Client: The target is a coenzyme Q-binding protein COQ10 START domain-containing protein from Actinomycetota, or possibly one domain of it: MGAAAHYIEVDAPPQACYDWWRSLRKLPQIMSDVKSVEPKDGADHRTVWTVSGPAGTSLTWEADIVEDAAPQKIAWATVDSADPDVKNAGVVRFDDKGNGRTGVEISLTYDPPAGKLGEAVASLFADPQKKVERAAYEFKTVIEAR

The starting design is an 81-residue minibinder: DEDFSEGEFERRFRAAFEASMKAMRAAQKKDPNILESDSAVKRIIRKVAKKHGLSKDAAEDLIAGLRFFREKLLARARAAQ

In silico complex, binder last:
Amino acid sequence: MGAAAHYIEVDAPPQACYDWWRSLRKLPQIMSDVKSVEPKDGADHRTVWTVSGPAGTSLTWEADIVEDAAPQKIAWATVDSADPDVKNAGVVRFDDKGNGRTGVEISLTYDPPAGKLGEAVASLFADPQKKVERAAYEFKTVIEAR
Amino acid sequence: DEDFSEGEFERRFRAAFEASMKAMRAAQKKDPNILESDSAVKRIIRKVAKKHGLSKDAAEDLIAGLRFFREKLLARARAAQ
């Protein structure tokens, strides 16, 4: 089980950052391992995530928004009752720095699968800190170009 | 104003995550039921987070991130009873 976290400041107000993040559907733009995030049944709180898996396959899981404090915080976690292959959770926090700027804190936690599936997807969990740092940088690029 | 290193937050957060897992294991060893209490778990993690120089907000994010570890420790304790 592990965690990765990164902090970055962006030249966009907290509401703009929150609006970009809230659906989670845009995450493939900043996280190359994430193929898609789509609403389950059109719901505002539950999504289906599709990410890179072994040998060109995909992994899927369901996650819920577990905290939503607009425009300061979004938190999500895998749905335990769905018995996901990969348990993970994330928090993104938007700290108002004034003057149209936001401090963005991203934290991710994960519990990789054990056994042969864990061995097959080990590259997905390689250097998670670098992946979070890259996601934060890509987000900065996208939101500042808005 | 930008003297704070972006790498410093990530180092503190990761260190606090590891230290919190250790503290939760140690607390459960002393009191097998302690992790059933939300307030006890939050107190353990907030103390570790403060020691590592995390803000109150980052401490709450750390608490959220340790939910799966807490569940693992509770499940193991229940199986041992």

Where does it sit on the target?

Consultant: Its first and third helices lie against a site made mostly of strands. Helix 1 meets the target's N-terminal stretch and Q129, while helix 3 reaches target residues including K73, K87, R93 and D111. The structures and binding outcomes are all predictions, with no experimental measurements behind them. Each round is compared with the reference, meaning the best design so far.

Client: Round 1 is K72T, in helix 3, where the lysine touches target M1 and forms a salt bridge with D111. Is it expected to increase affinity?

Consultant: No, a decrease is expected. The variant has no reliable placement on the target. Threonine is short and neutral, so losing the salt bridge is a likely cause.

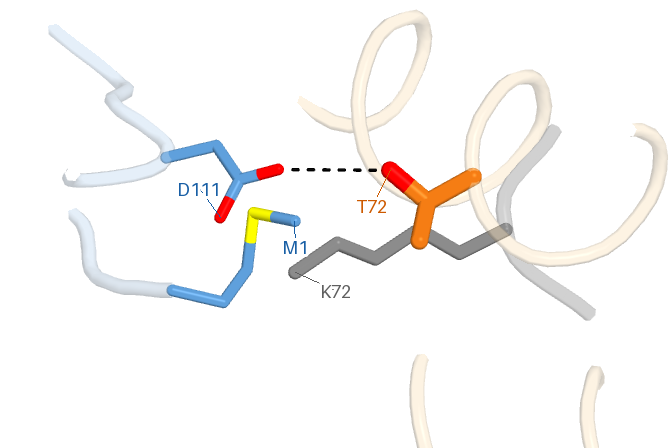
K72T beside target M1 and D111, with the old side chain gray, the new one orange and target residues blue. Here and below, any dashes link polar atoms that lie close in one sampled model; a bond that most other predictions lack is treated as absent in the text.

Client: Binder R14 rests against target Q129, and binder F68 against target M1, K87 and N88. Is binding worse or better with R14L+F68M?

Consultant: Worse, by prediction, and the binding geometry is uncertain. Methionine may replace the ring's broad surface poorly, but the two mutations cannot be separated here.

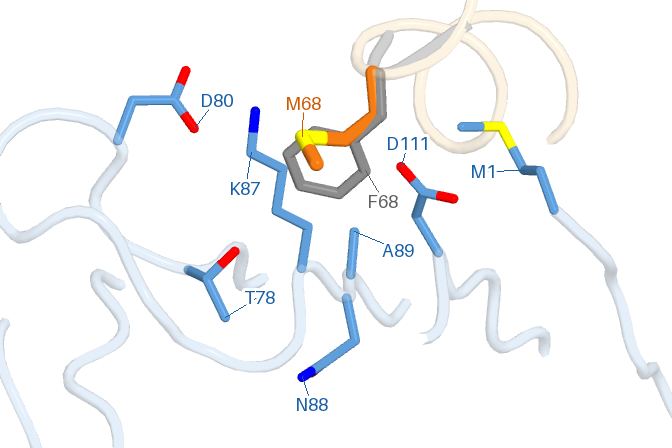
F68M overlaid on the reference pose, near target M1, K87 and N88.

Client: E10, in binder helix 1, hydrogen-bonds to target H6 and Q129 but sits near the negative E133. Does E10R cost us anything?

Consultant: Yes, predicted binding drops, with no trustworthy pose. Although arginine would remove the like-charge pairing, glutamate's hydrogen bonds probably matter more.

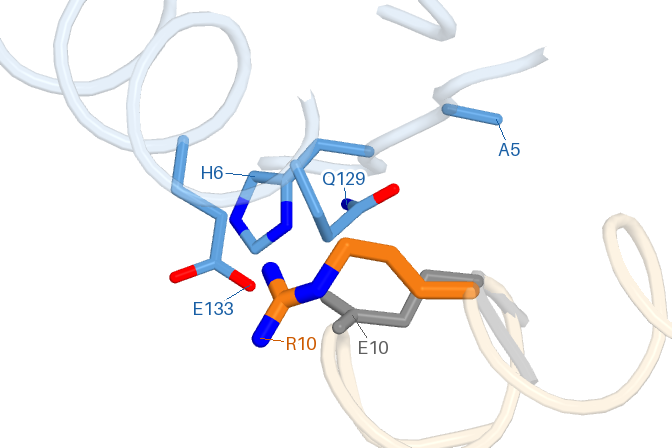
E10R overlaid on the reference pose, near target H6, Q129 and E133.

Client: Binder F9 lies across target A5, H6, Y7 and E105. Binder D57 holds target R93 through a salt bridge and a backbone hydrogen bond. Should F9Q+D57Q raise affinity?

Consultant: No, it is expected to fall, and the new contacts are unclear. The pair removes both an aromatic surface and a charge, and either loss could be responsible.

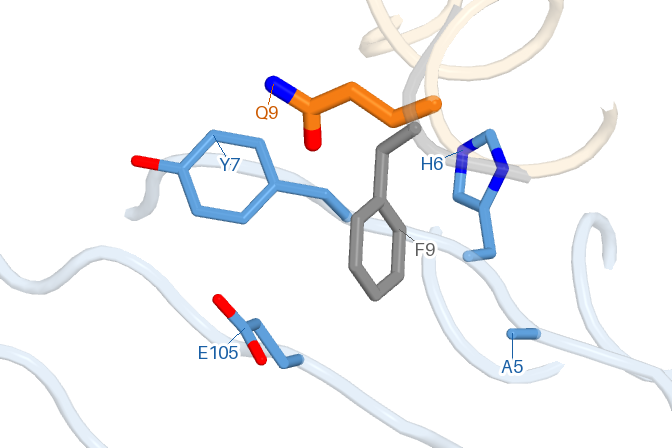
F9Q overlaid on the reference pose, near target A5, H6, Y7 and E105.

Client: One helical turn from F9, binder F13 contacts target A3, A5 and S107. Is binding worse or better with F9L+F13W?

Consultant: Worse in the prediction, which settles on no clear arrangement. Both residues remain hydrophobic, so shape may matter: leucine could cover too little, or tryptophan could crowd the strands.

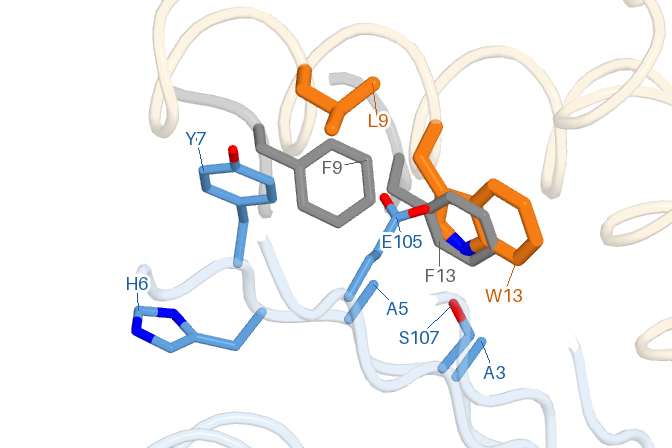
F9L+F13W with target A3, A5, H6, Y7, E105 and S107.

Client: Further along helix 1, F17 covers target M1, G2, A3 and T109. Is there a cost to F9R+F17W?

Consultant: Yes, a loss of binding is predicted, without a dependable pose. A charge replacing the ring at 9, or extra bulk at 17, could disturb the close fit.

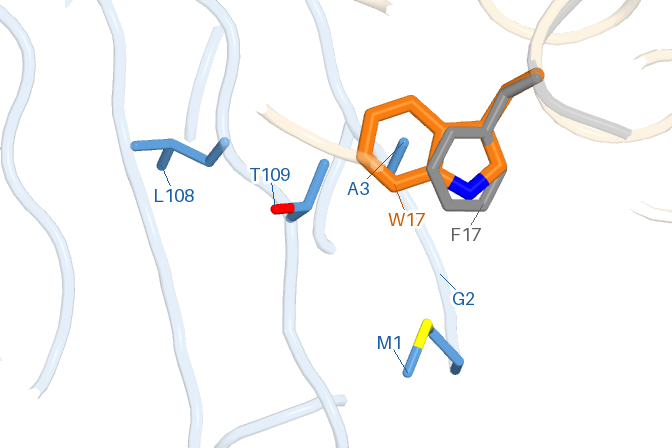
F17W overlaid on the reference pose, near target M1, G2, A3 and T109.

Client: F17Q+A58K changes that same phenylalanine and a helix 3 alanine with no lasting target contact. Is higher affinity expected?

Consultant: No, lower affinity is expected, and the binder's position is uncertain. Polar glutamine plausibly suits the M1 and A3 patch poorly, though the added lysine may contribute.

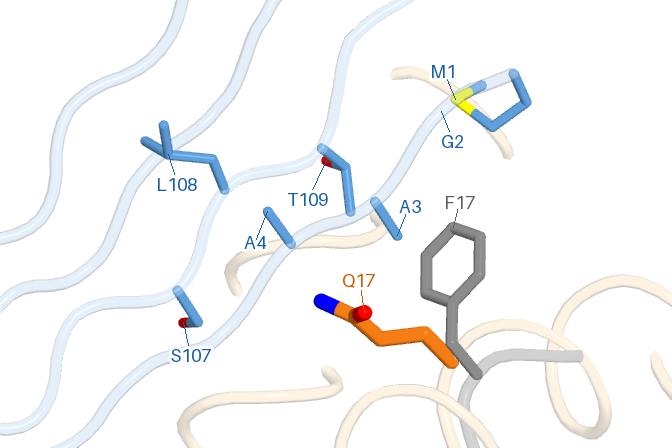
F17Q with target M1, G2, A3 and T109.

Client: Back at the binder lysine that meets target M1 and D111, is binding worse or better with K72R?

Consultant: Neither; predicted binding is about the same, so the starting design remains the reference. Arginine keeps the D111 salt bridge and gives up the M1 contact. Taken with K72T, that suggests this position mainly needs a positive charge with enough reach.

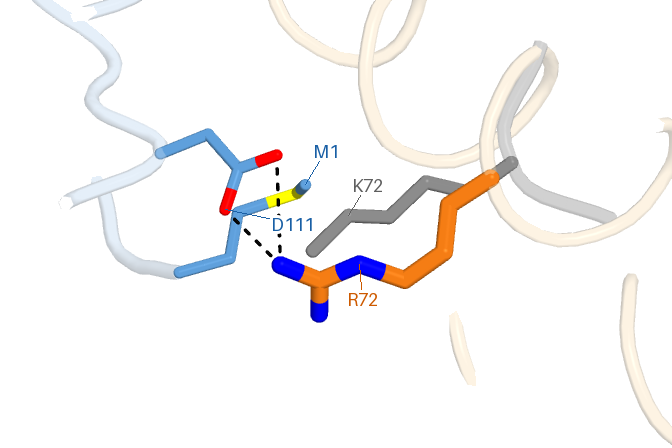
K72R beside target M1 and D111.

Client: Binder loop residue E6 touches target Y7 and I8. D61, in helix 3, forms salt bridges with target K73 and R93 and touches V91, close to the negative E105. Does E6G+D61E cost anything?

Consultant: Yes, computed binding weakens, and no pose is convincing. Glutamate keeps the charge at 61, but its extra length may misplace it. Glycine could also loosen the loop.

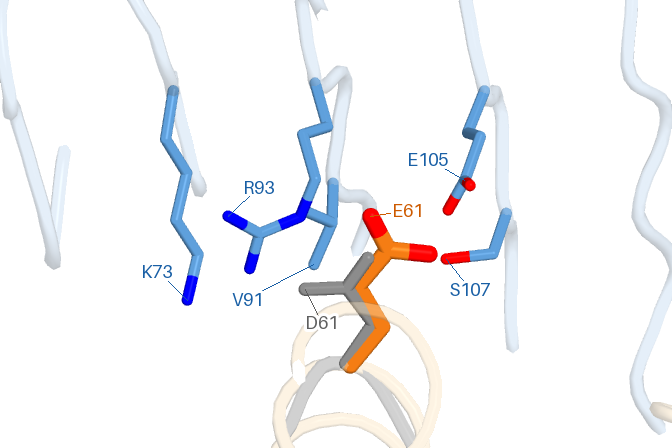
D61E overlaid on the reference pose, near target K73, V91, R93 and E105.

Client: Neither E2, in the binder's opening loop, nor I45, in helix 2, keeps in contact with the target. Is E2S+I45V expected to increase affinity?

Consultant: Yes, an increase is expected, and this becomes the reference. Neither new residue makes a steady contact. Elsewhere, binder R14 leaves target Q129, and binder E71 is no longer near the like-charged target D80. The contacts do not clearly explain the gain.

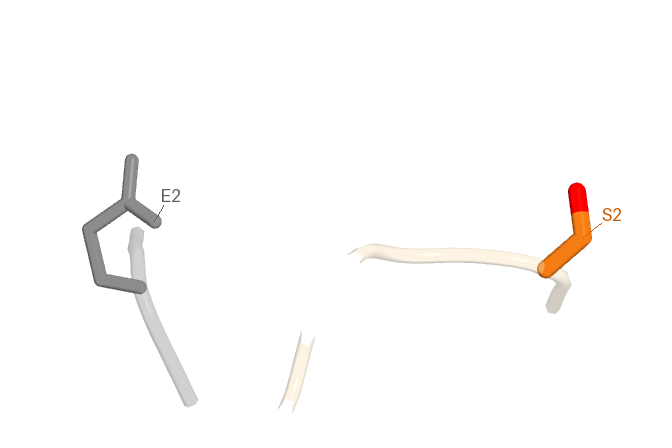
E2S with the earlier binder overlaid on the new pose and no target residue near enough to draw.

Client: In this reference, binder loop residue F4 touches target Y7, and binder F9 still spans target A5, H6, Y7 and E105. Is binding worse or better with F4N+F9Q?

Consultant: Far worse, as predicted binding goes, with no reliable placement. Two rings next to Y7 become polar amides, probably stripping away packing. Every variant replacing F9 so far fares worse, although none changes it alone.

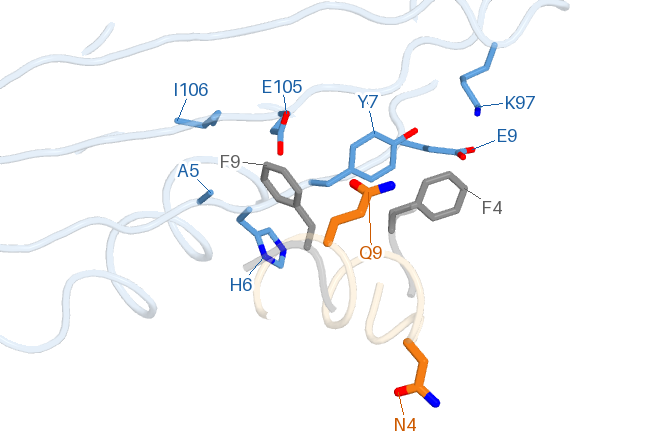
F4N+F9Q with target A5, H6, Y7 and E105.

Client: Binder F68 now lies against target K87, N88 and A89. Does F68D cost us anything?

Consultant: Yes, a large loss is predicted, and the pose becomes uncertain. An acid near K87 might look attractive, but this patch appears to need a broad nonpolar surface, which aspartate cannot supply.

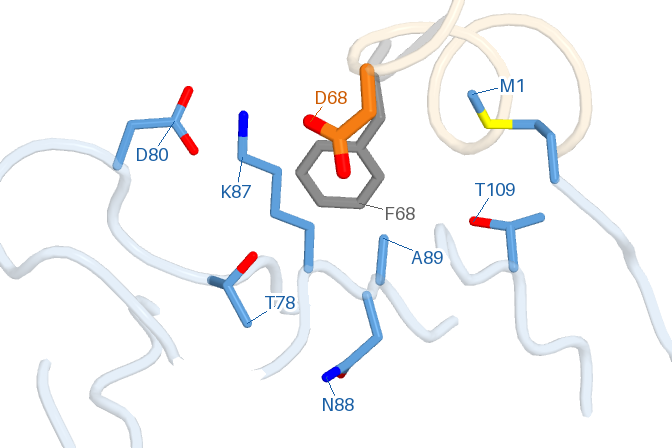
F68D with target K87, N88, A89 and nearby D80.

Client: Binder R14 now touches target A3, while the binder's A75, in helix 3, has no regular partner. Should R14V+A75R raise affinity?

Consultant: Yes, a rise is expected, and both mutations join the reference. V14 only grazes target A3, A4 and Q129. R75 forms a salt bridge with target D80, though it also approaches the positive K87. The bridge may help, but neither mutation can take the credit alone.

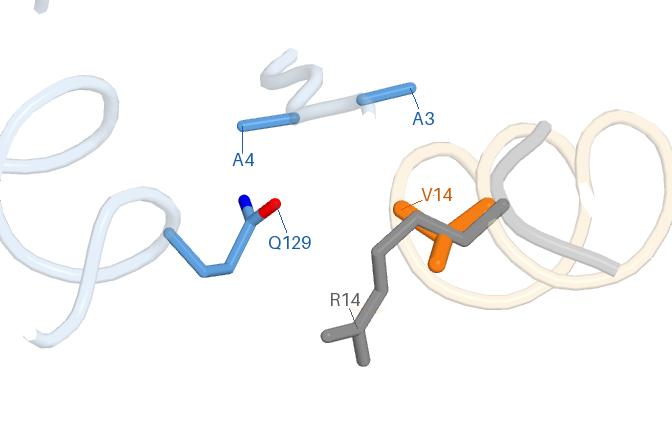
R14V with target A3, A4 and Q129.

Client: Binder D61 still bridges target K73 and R93, and binder F69 touches target M1. Is binding worse or better with D61E+F69Y?

Consultant: The prediction is far worse, with no well-defined complex. Both variants carrying D61E lose ground, which hints that the acid's length matters. Tyrosine's added hydroxyl could also be unwelcome beside M1.

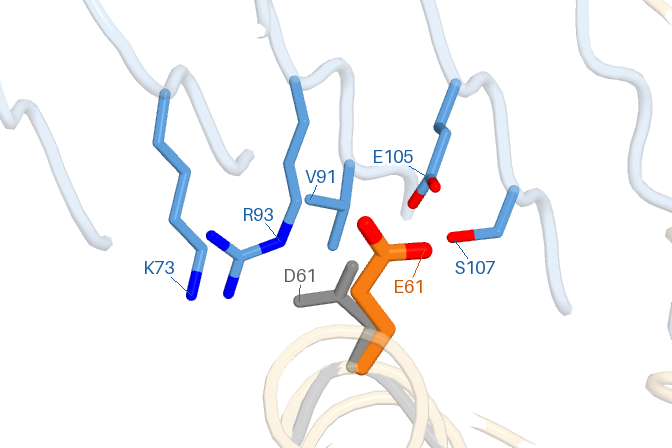
D61E overlaid on the reference pose, with target K73, V91, R93 and E105.

Client: Binder E6 now just brushes target H6, and M21, in helix 1, just brushes target M1. Is there a cost to E6Q+M21Y?

Consultant: Yes, modelled binding falls sharply. Yet Q6 touches and hydrogen-bonds to target H6, and Y21 rests on M1. Binder R67 and F69 also gain contacts with target V66 and D111, respectively. These contacts do not explain the loss, so added contacts alone are a poor guide.

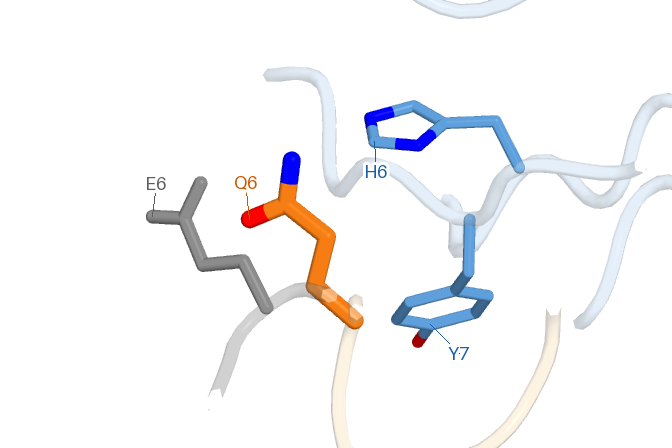
E6Q beside target H6 and Y7.

Client: A64, in binder helix 3, makes no consistent target contact. Is A64F expected to increase affinity?

Consultant: Yes, a large increase is expected, and this becomes the reference. The ring settles against target V66, A75, W76, A89 and V91, probably filling a hydrophobic space that alanine leaves open. The gain comes even though binder R75 loses its salt bridge with target D80.

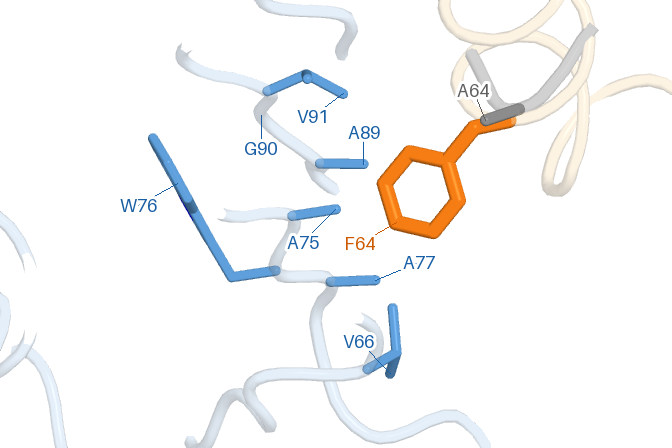
A64F with target V66, A75, W76, A89 and V91.

Client: D61N+F64M replaces that ring and the binder acid that bridges target K73 and R93. Is binding worse or better?

Consultant: Far worse, by prediction. N61 hydrogen-bonds to target K73 and touches V91, but the salt bridges are gone. M64 reaches only target V66, and binder D57 loses its backbone hydrogen bond to target R93. Lost charge pairing and thinner packing may both contribute.

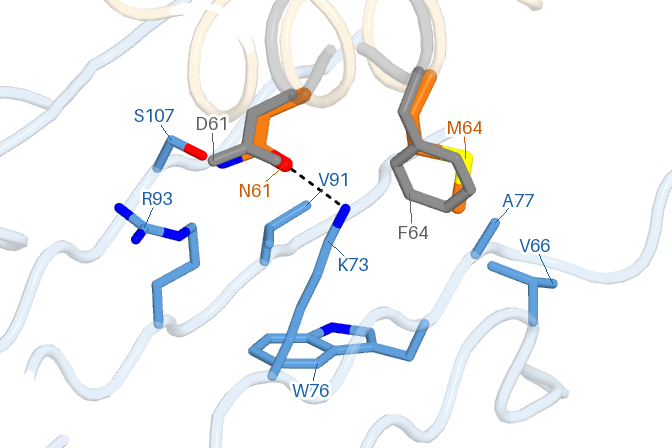
D61N+F64M with target V66, K73, W76, V91 and R93.

Client: Which design ranks highest overall?

Consultant: The one carrying E2S+R14V+I45V+A64F+A75R, which has a confidently modelled interface and is predicted to bind far better than the start: DSDFSEGEFERRFVAAFEASMKAMRAAQKKDPNILESDSAVKRIVRKVAKKHGLSKDAAEDLIFGLRFFREKLLRRARAAQ

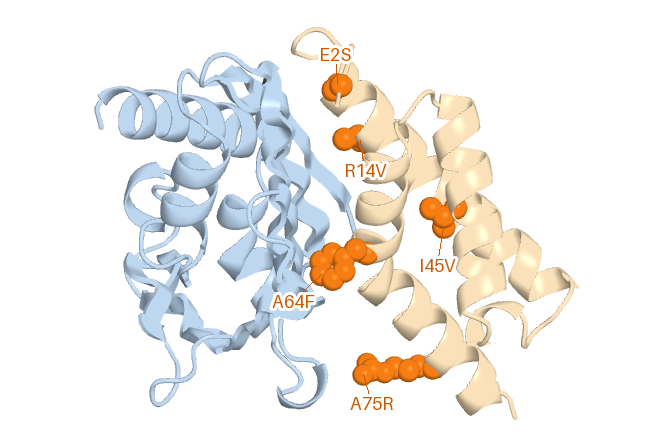
The whole final complex, with the target pale blue, the binder pale orange and side chains that differ from the start as orange spheres.

Client: What does this target want from a binder?

Consultant: The predictions favor aromatic packing against the strands, flanked by well-placed charges. The clearest cases are binder F64, on the hydrophobic patch around target V66, W76 and V91, and binder F68, against target K87, N88 and A89. They also favor keeping binder F9, F13 and F17 along the target's N-terminal stretch, though that evidence comes from paired mutations.

Among the binder's polar positions, they favor E10 for hydrogen bonds to target H6 and Q129, and lysine or arginine at 72 for target D111. Paired mutations also support aspartate at 57, facing target R93, and at 61, between target K73 and R93.

They argue against reversing the charge at 10, putting a short neutral residue at 72 or placing an acid at 68. With less certainty, they discourage lengthening or neutralizing D61, and exchanging the interface phenylalanines for polar, more flexible or bulkier side chains.